User: The target is a metallophosphoesterase family protein from Bacillota.

Target sequence: MTKICALSDLHGHLPKIEPCELVLIAGDIVPLHIQFSNSEATIWFLNTFAKWIDSLPCDTVIMIAGNHDKLIERASFIAHAVENMTNFKLIYLSGTTYEYVAENLKHYKIYGSPFCHKFGNWSFMQSEEWLKGYYDNIPEDTDIILTHDTPMLGDLDLLPPSQWNPKAIHAGGKSLADAICRVKPRYVFCGHLHTCKDKYLKLDSTEIYNVSILDNEYKEIYKPLYLNI

Starting minibinder: MKRKRKKKKSTEEERAEVKEQLKVAEKIISELSKKDKGGLSWLLKIIIEAMKGMLEKIDIYQLDKDDPLIKKLMKLYEEYKKKE

A model of the two together, with the target as the first chain:
Amino acid sequence: MTKICALSDLHGHLPKIEPCELVLIAGDIVPLHIQFSNSEATIWFLNTFAKWIDSLPCDTVIMIAGNHDKLIERASFIAHAVENMTNFKLIYLSGTTYEYVAENLKHYKIYGSPFCHKFGNWSFMQSEEWLKGYYDNIPEDTDIILTHDTPMLGDLDLLPPSQWNPKAIHAGGKSLADAICRVKPRYVFCGHLHTCKDKYLKLDSTEIYNVSILDNEYKEIYKPLYLNI
Amino acid sequence: MKRKRKKKKSTEEERAEVKEQLKVAEKIISELSKKDKGGLSWLLKIIIEAMKGMLEKIDIYQLDKDDPLIKKLMKLYEEYKKKE
Repeated sequence: MTKICALSDLHGHLPKIEPCELVLIAGDIVPLHIQFSNSEATIWFLNTFAKWIDSLPCDTVIMIAGNHDKLIERASFIAHAVENMTNFKLIYLSGTTYEYVAENLKHYKIYGSPFCHKFGNWSFMQSEEWLKGYYDNIPEDTDIILTHDTPMLGDLDLLPPSQWNPKAIHAGGKSLADAICRVKPRYVFCGHLHTCKDKYLKLDSTEIYNVSILDNEYKEIYKPLYLNI
Repeated sequence: MKRKRKKKKSTEEERAEVKEQLKVAEKIISELSKKDKGGLSWLLKIIIEAMKGMLEKIDIYQLDKDDPLIKKLMKLYEEYKKKE
């Protein structure tokens, strides 16, 4: 068994992590108040964030960006600089895979994507049609999908009623949902939608977790998720 | 190993992406240089080395060596090297 930790939508919150082999970060990492300043976000990633990664009691950290990580969309070299500073303890994924070899020598193929279906003018947003073609590149033998977007599956994407919409609505990504159903990975870790009805769905043999740690007011209300896989 | 998705982009799209990153790098270097003298030198080194890595691939990305941004970045790197 391999102990892993998954979390997302950090927005500058860098929680204490219990010892594990692998940490998965599903995007939205940079503090909100600096997300639009290239220089301040750079300092934060290369100093504060890199130090936090080095301090984690784990072997490997795999991260993707999210729709609030504007610097990374424009300047992915910053993410690669953090990889180098951490001696590749941090691995950055963007439409790519990483083969993790656990201590028990089991192999996990992990695909990571920062993209969300378009609902505004945020970073890493694309139309459902573009995403359909993009997700066709997910290898069929992928074990874990790490994605920022929330898939349109079950009630994972069901937002509660609000003053603007008196009915609950499904706000997830359809192309992502279709890709998950095609690939049938063992696990999916996602984020993006903080207050949906459900944070977990088992779809046949696939276990899907929304691992966001903040509420809609960006207050830390959830703990990182720990699993033995 | 990166996937075939990146190979599907046209050379022009790949070039535009590299130019955007170099443009962001130039702005970051400029802002950090203004803010501070000794305390941020290690950050500047990291950014300049990343910039150098991108510039060394000029032929691969088919970047125009006479482009004002490229000339400015090459000059900035040479000035940085002299301070070492």

All structures and binding effects here are model predictions, not experimental findings.

Binder Q21, in helix 1, rests on target A75 and F77 and hydrogen-bonds to S76 and the S76–F77 backbone. Binder R5 grazes target N137, and K2 has no steady contact. Would K2V/R5A/Q21V make binding worse or better?

Expert: Far worse in the prediction, with no reliable pose. Valine cannot make glutamine's hydrogen bonds, a plausible cause, though three changes come together.

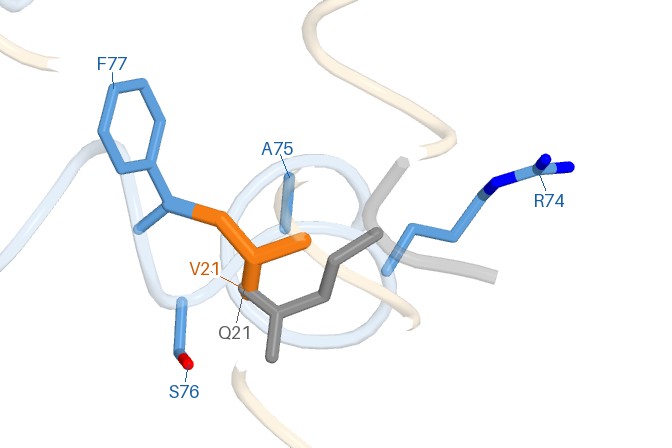
Q21V beside target R74 to F77, with the old side chain gray, the new one orange and the target blue. Each close-up shows one of several predicted models, with close polar atoms joined by dashes; the description keeps to bonds found in a majority of the models.

User: Binder I46, in helix 2, lies against target L46 and M85. How does I46L affect the favourability of binding?

Expert: It is predicted to go down. Leucine keeps only target M85, and binder E20 loses its salt bridge to target R74. Isoleucine's branching probably fits better.

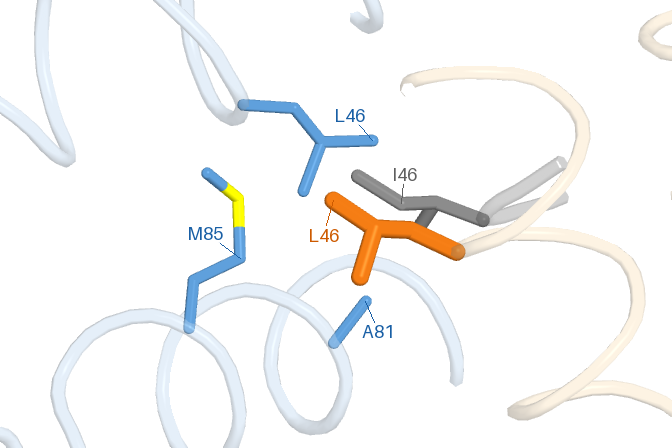
I46L with target L46, A81 and M85.

User: Binder I28, in helix 1, sits against target N38 and T42, R5 grazes target N137, and M1 is free. With M1Y/R5T/I28A, do we lose affinity?

Expert: Yes, predicted affinity falls sharply, and no pose is trustworthy. Alanine may leave a gap where I28 sat, but its effect is not isolated.

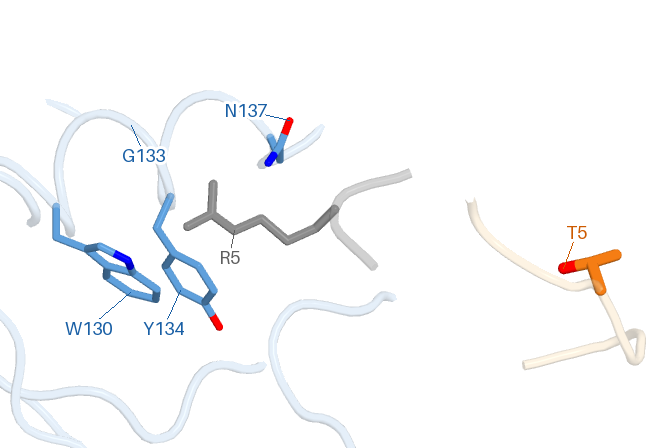
R5T overlaid on the earlier pose, near target W130, Y134 and N137.

User: Binder L43 contacts target I43 and L46, binder A50 meets target F77, and binder K35 skims target S39 and E40. Does K35L/L43K/A50G leave affinity intact?

Expert: No, computed affinity drops. All three new residues make only glancing contacts, the pose shifts, and binder Q21 loses its bonds to the target backbone. Lysine probably suits that hydrophobic patch poorly.

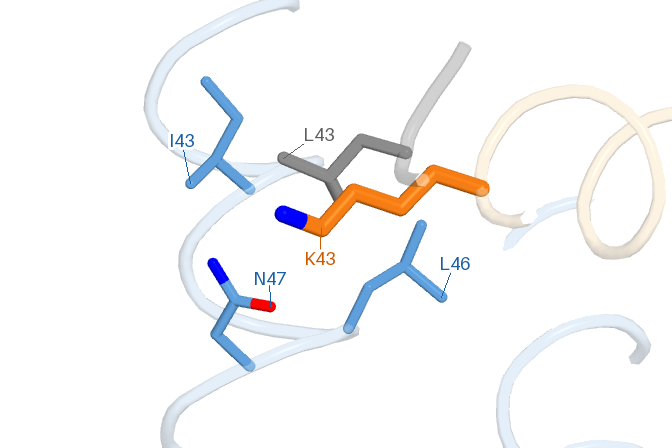
L43K with target I43, L46 and N47.

User: Binder K37, in a loop, has no steady contact. Would K37E make binding worse or better?

Expert: Neither, by prediction. Glutamate also stays off the target, which likely makes the charge reversal harmless. The starting design remains the running best.

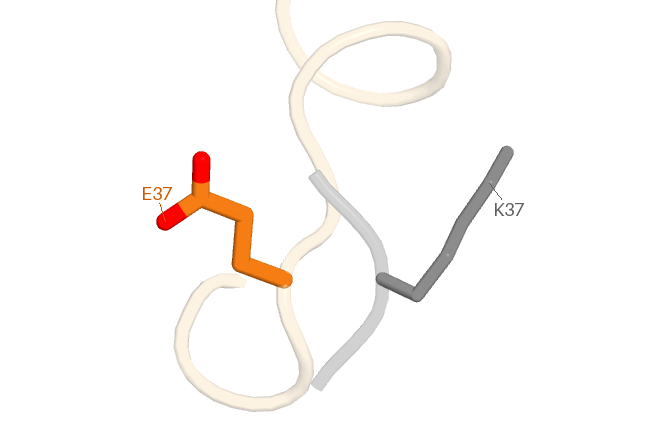
K37E, with no target residue nearby.

User: Binder M1, K6 and L44 all lack steady target contacts. How does M1L/K6E/L44I affect the favourability of binding?

Expert: It goes up in the prediction, making this the running best. Binder E6 hydrogen-bonds to target T97, pairs backbones with G95, and nestles against Y111, N137 and P139. Binder K2 pairs backbones with target E99, and binder R3 gains a salt bridge to target E83. Since L1 and I44 stay off the target, E6 plausibly anchors the N-terminal strand, though it is not tried alone.

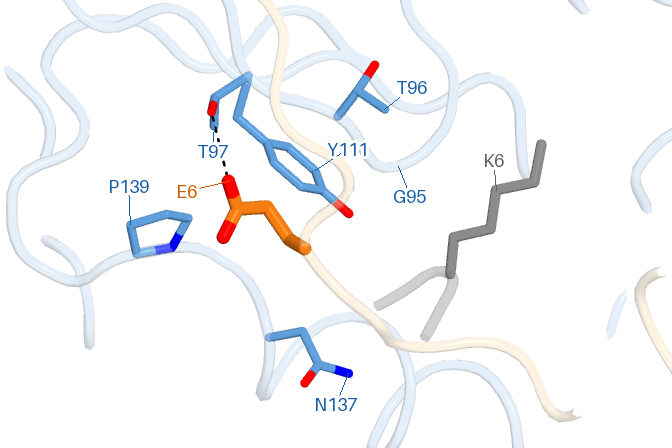
K6E near target G95, T97 and Y111, with the old binder overlaid on the new pose.

User: Binder K35, in helix 1, now hydrogen-bonds to target S39. With K35M, do we lose affinity?

Expert: No, predicted affinity is about the same. Methionine only brushes target S39 and I43, so that bond seems dispensable. The running best stays.

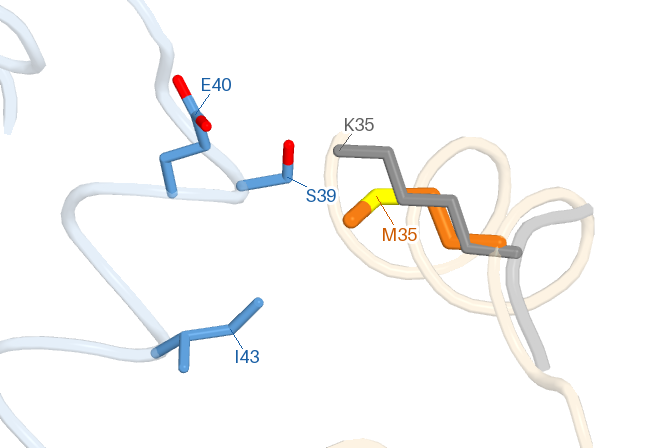
K35M with target S39, E40 and I43.

User: Binder Q21 still bonds to target S76 and the S76–F77 backbone. Does Q21W leave affinity intact?

Expert: No, modelled affinity drops steeply, leaving no dependable pose. This single change shows that the position matters. Tryptophan is probably too bulky and cannot reproduce the amide's hydrogen bonds.

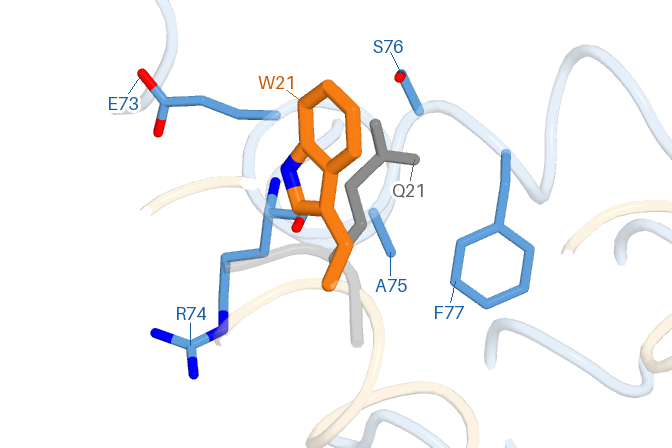
Q21W beside target E73 to F77.

User: Binder K7, in the loop after the strand, leans on target N137. Would K7G make binding worse or better?

Expert: Better, the prediction says, and it becomes the running best. Glycine scarcely reaches target N137, and binder I46 loses contact with target L46, so contacts don't explain the gain. Perhaps a flexible backbone helps the strand settle.

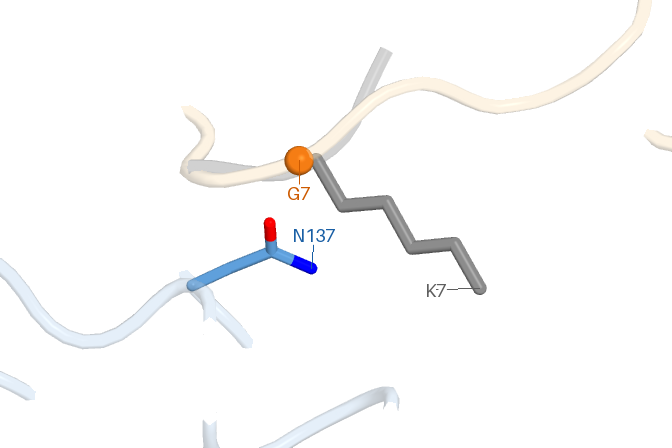
K7G with target N137.

User: Binder K4, in the strand, pairs backbones with target T97. How does K4Y affect the favourability of binding?

Expert: It is predicted to be essentially unaffected, and the change is not kept. Tyrosine retains the pairing, presumably because that bond uses no side-chain atoms.

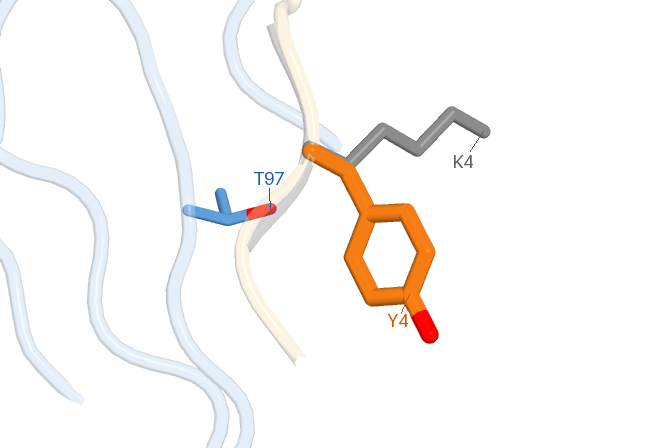
K4Y with target T97.

User: Binder Q21 and A50 both touch target F77, with Q21 also bonding to S76. With Q21Y/A50M, do we lose affinity?

Expert: Yes, heavily in the prediction, and no convincing pose emerges. Tyrosine likely fails as tryptophan does, while methionine may add crowding.

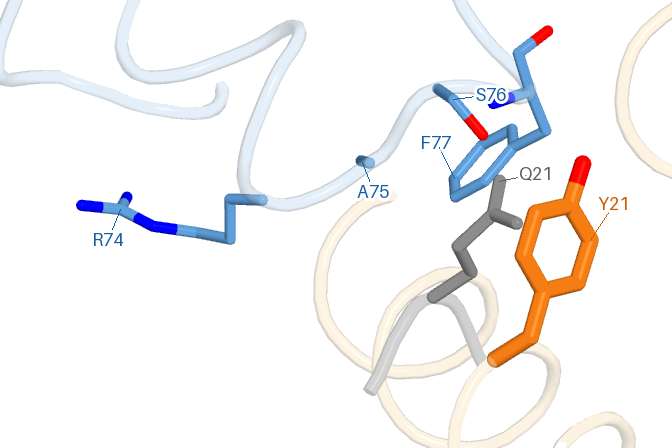
Q21Y beside target R74 to F77.

User: Binder R3, in the strand, forms a salt bridge with target E83, bonds to the Y92 backbone and lies on L93. Does R3Y leave affinity intact?

Expert: No, predicted affinity drops. Tyrosine finds no steady contact, and binder K2 and E6 lose their backbone bonds to target E99 and G95. Arginine's long, charged side chain appears to pin the strand down.

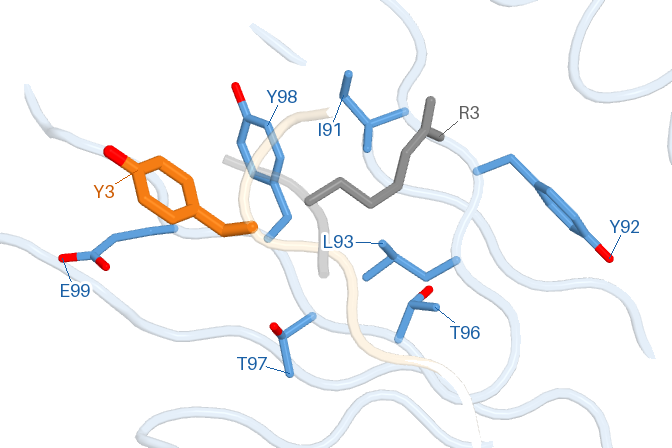
R3Y with target Y92, L93 and T96 to E99.

User: Binder K4 pairs with target T97, binder E20 forms a salt bridge with target R74, and binder W42 rests on target N47. Would K4L/E20Q/W42V make binding worse or better?

Expert: Worse, as modelled. Binder L4 and V42 have no steady contact, Q20 only grazes target E73 and R74, and binder K2 comes off target Y98 and E99. Losing the charge pair, the large ring or the strand pairing could each contribute.

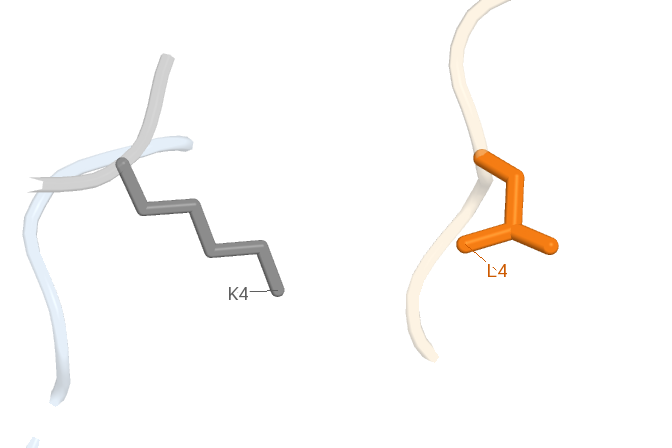
K4L, with the old binder overlaid on the new pose and no target residue nearby.

User: Binder I28 lies against target N38 and T42, while binder K35 here skims target S39 and E40. How does I28S/K35H affect the favourability of binding?

Expert: Predicted favourability plunges, with no reliable pose. Position 35 tolerates methionine, so suspicion falls on small, polar serine at 28, echoing the design with I28A.

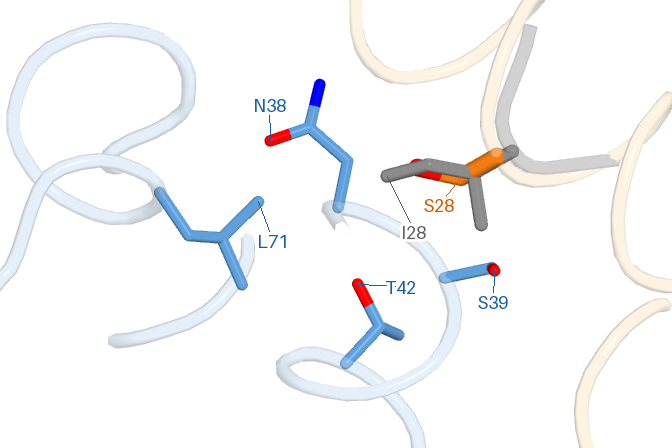
I28S overlaid on the earlier pose, near target N38, S39, T42 and L71.

User: Binder R3 holds target E83, Y92 and L93, and binder A25 and I47 touch target F77. With R3M/A25F/I47Y, do we lose affinity?

Expert: Yes, computed affinity falls greatly, and the pose is uncertain. Methionine cannot form the salt bridge, and two new rings may crowd target F77. Their effects cannot be separated.

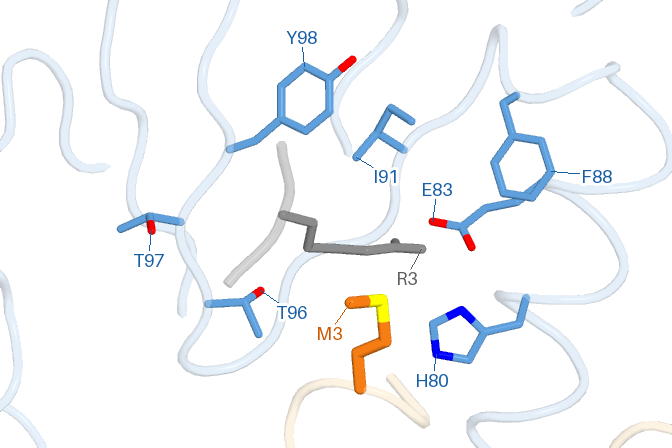
R3M overlaid on the earlier pose, near target H80, E83 and F88.

User: Binder E31, in helix 1, touches and hydrogen-bonds to target S39. Does E31N leave affinity intact?

Expert: Yes, predicted affinity is roughly intact. Asparagine still bonds to target S39, suggesting that charge is unnecessary here. The running best keeps E31.

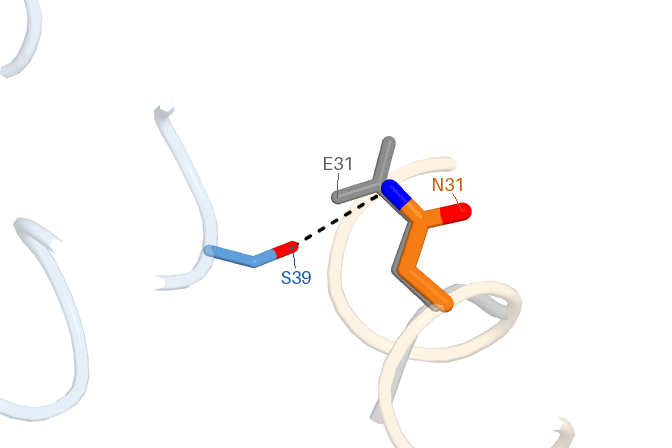
E31N with target S39.

User: Binder I47, in helix 2, touches target F77, and binder E17 has no steady contact. Would E17D/I47V make binding worse or better?

Expert: Better in the prediction, giving a new running best. Binder V47 keeps target F77, and D17 stays free. Binder I28 now reaches target I78, and binder E31 bonds to the target S39 backbone. The smaller valine may let helix 1 settle closer, though neither change is isolated.

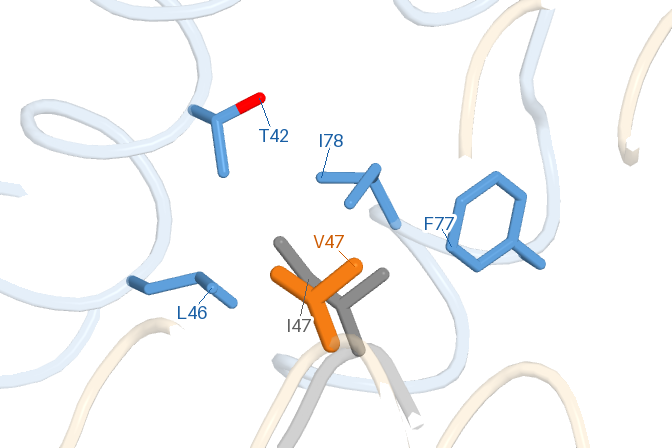
I47V with target T42, L46, F77 and I78.

User: Binder R3 pairs with target E83, and binder A25 and M54 flank target F77. How does R3K/A25V/M54N affect the favourability of binding?

Expert: It goes far down in the prediction, without a credible pose. Lysine keeps the charge but not arginine's bonding geometry, valine adds bulk, and asparagine removes hydrophobic cover. Any could be responsible.

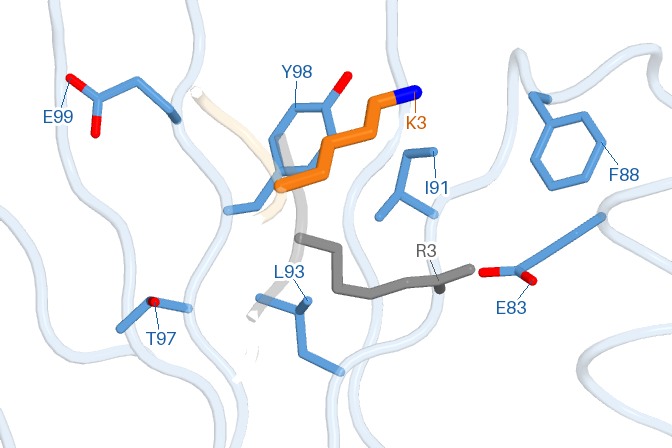
R3K overlaid on the earlier pose, near target E83, L93 and Y98.

User: Which design is best overall, and what does this target want?

Expert: The best carries M1L/K6E/K7G/E17D/L44I/I47V. It is predicted to bind far better than the start, with a confidently modelled interface.

Final sequence: LKRKREGKKSTEEERADVKEQLKVAEKIISELSKKDKGGLSWLIKIVIEAMKGMLEKIDIYQLDKDDPLIKKLMKLYEEYKKKE

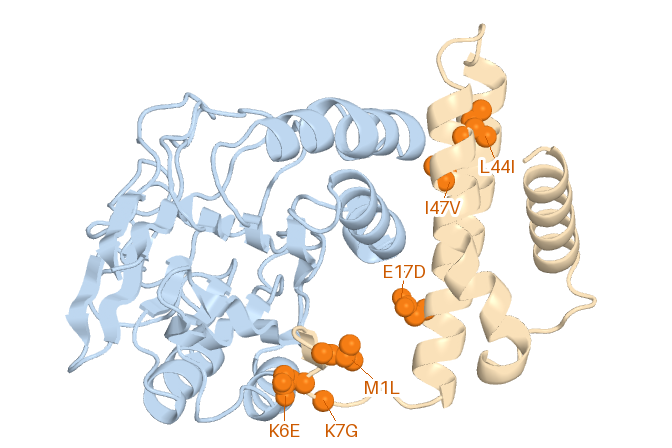
The final complex, with the target pale blue, the binder pale orange and changed side chains as orange spheres.

The predictions favor glutamine at binder position 21, bonding to target S76 and the neighbouring backbone. Around target F77, they favor a hydrophobic cradle of binder A25, V47, A50 and M54. Binder I28, L43 and I46 supply aliphatic packing against target T42, I43, L46, I78 and M85, while binder E20 pairs with target R74.

They also favor an N-terminal strand laid along target G95 to E99, with binder R3 reaching target E83, binder E6 bonding to target T97, and glycine at binder position 7. Binder positions 4, 31, 35 and 37 each tolerate a substitution.

Avoid replacing binder Q21 or R3, or swapping I46 for leucine. On the weaker evidence of combined changes, also avoid shrinking binder I28, putting a charge at binder position 43, or crowding target F77.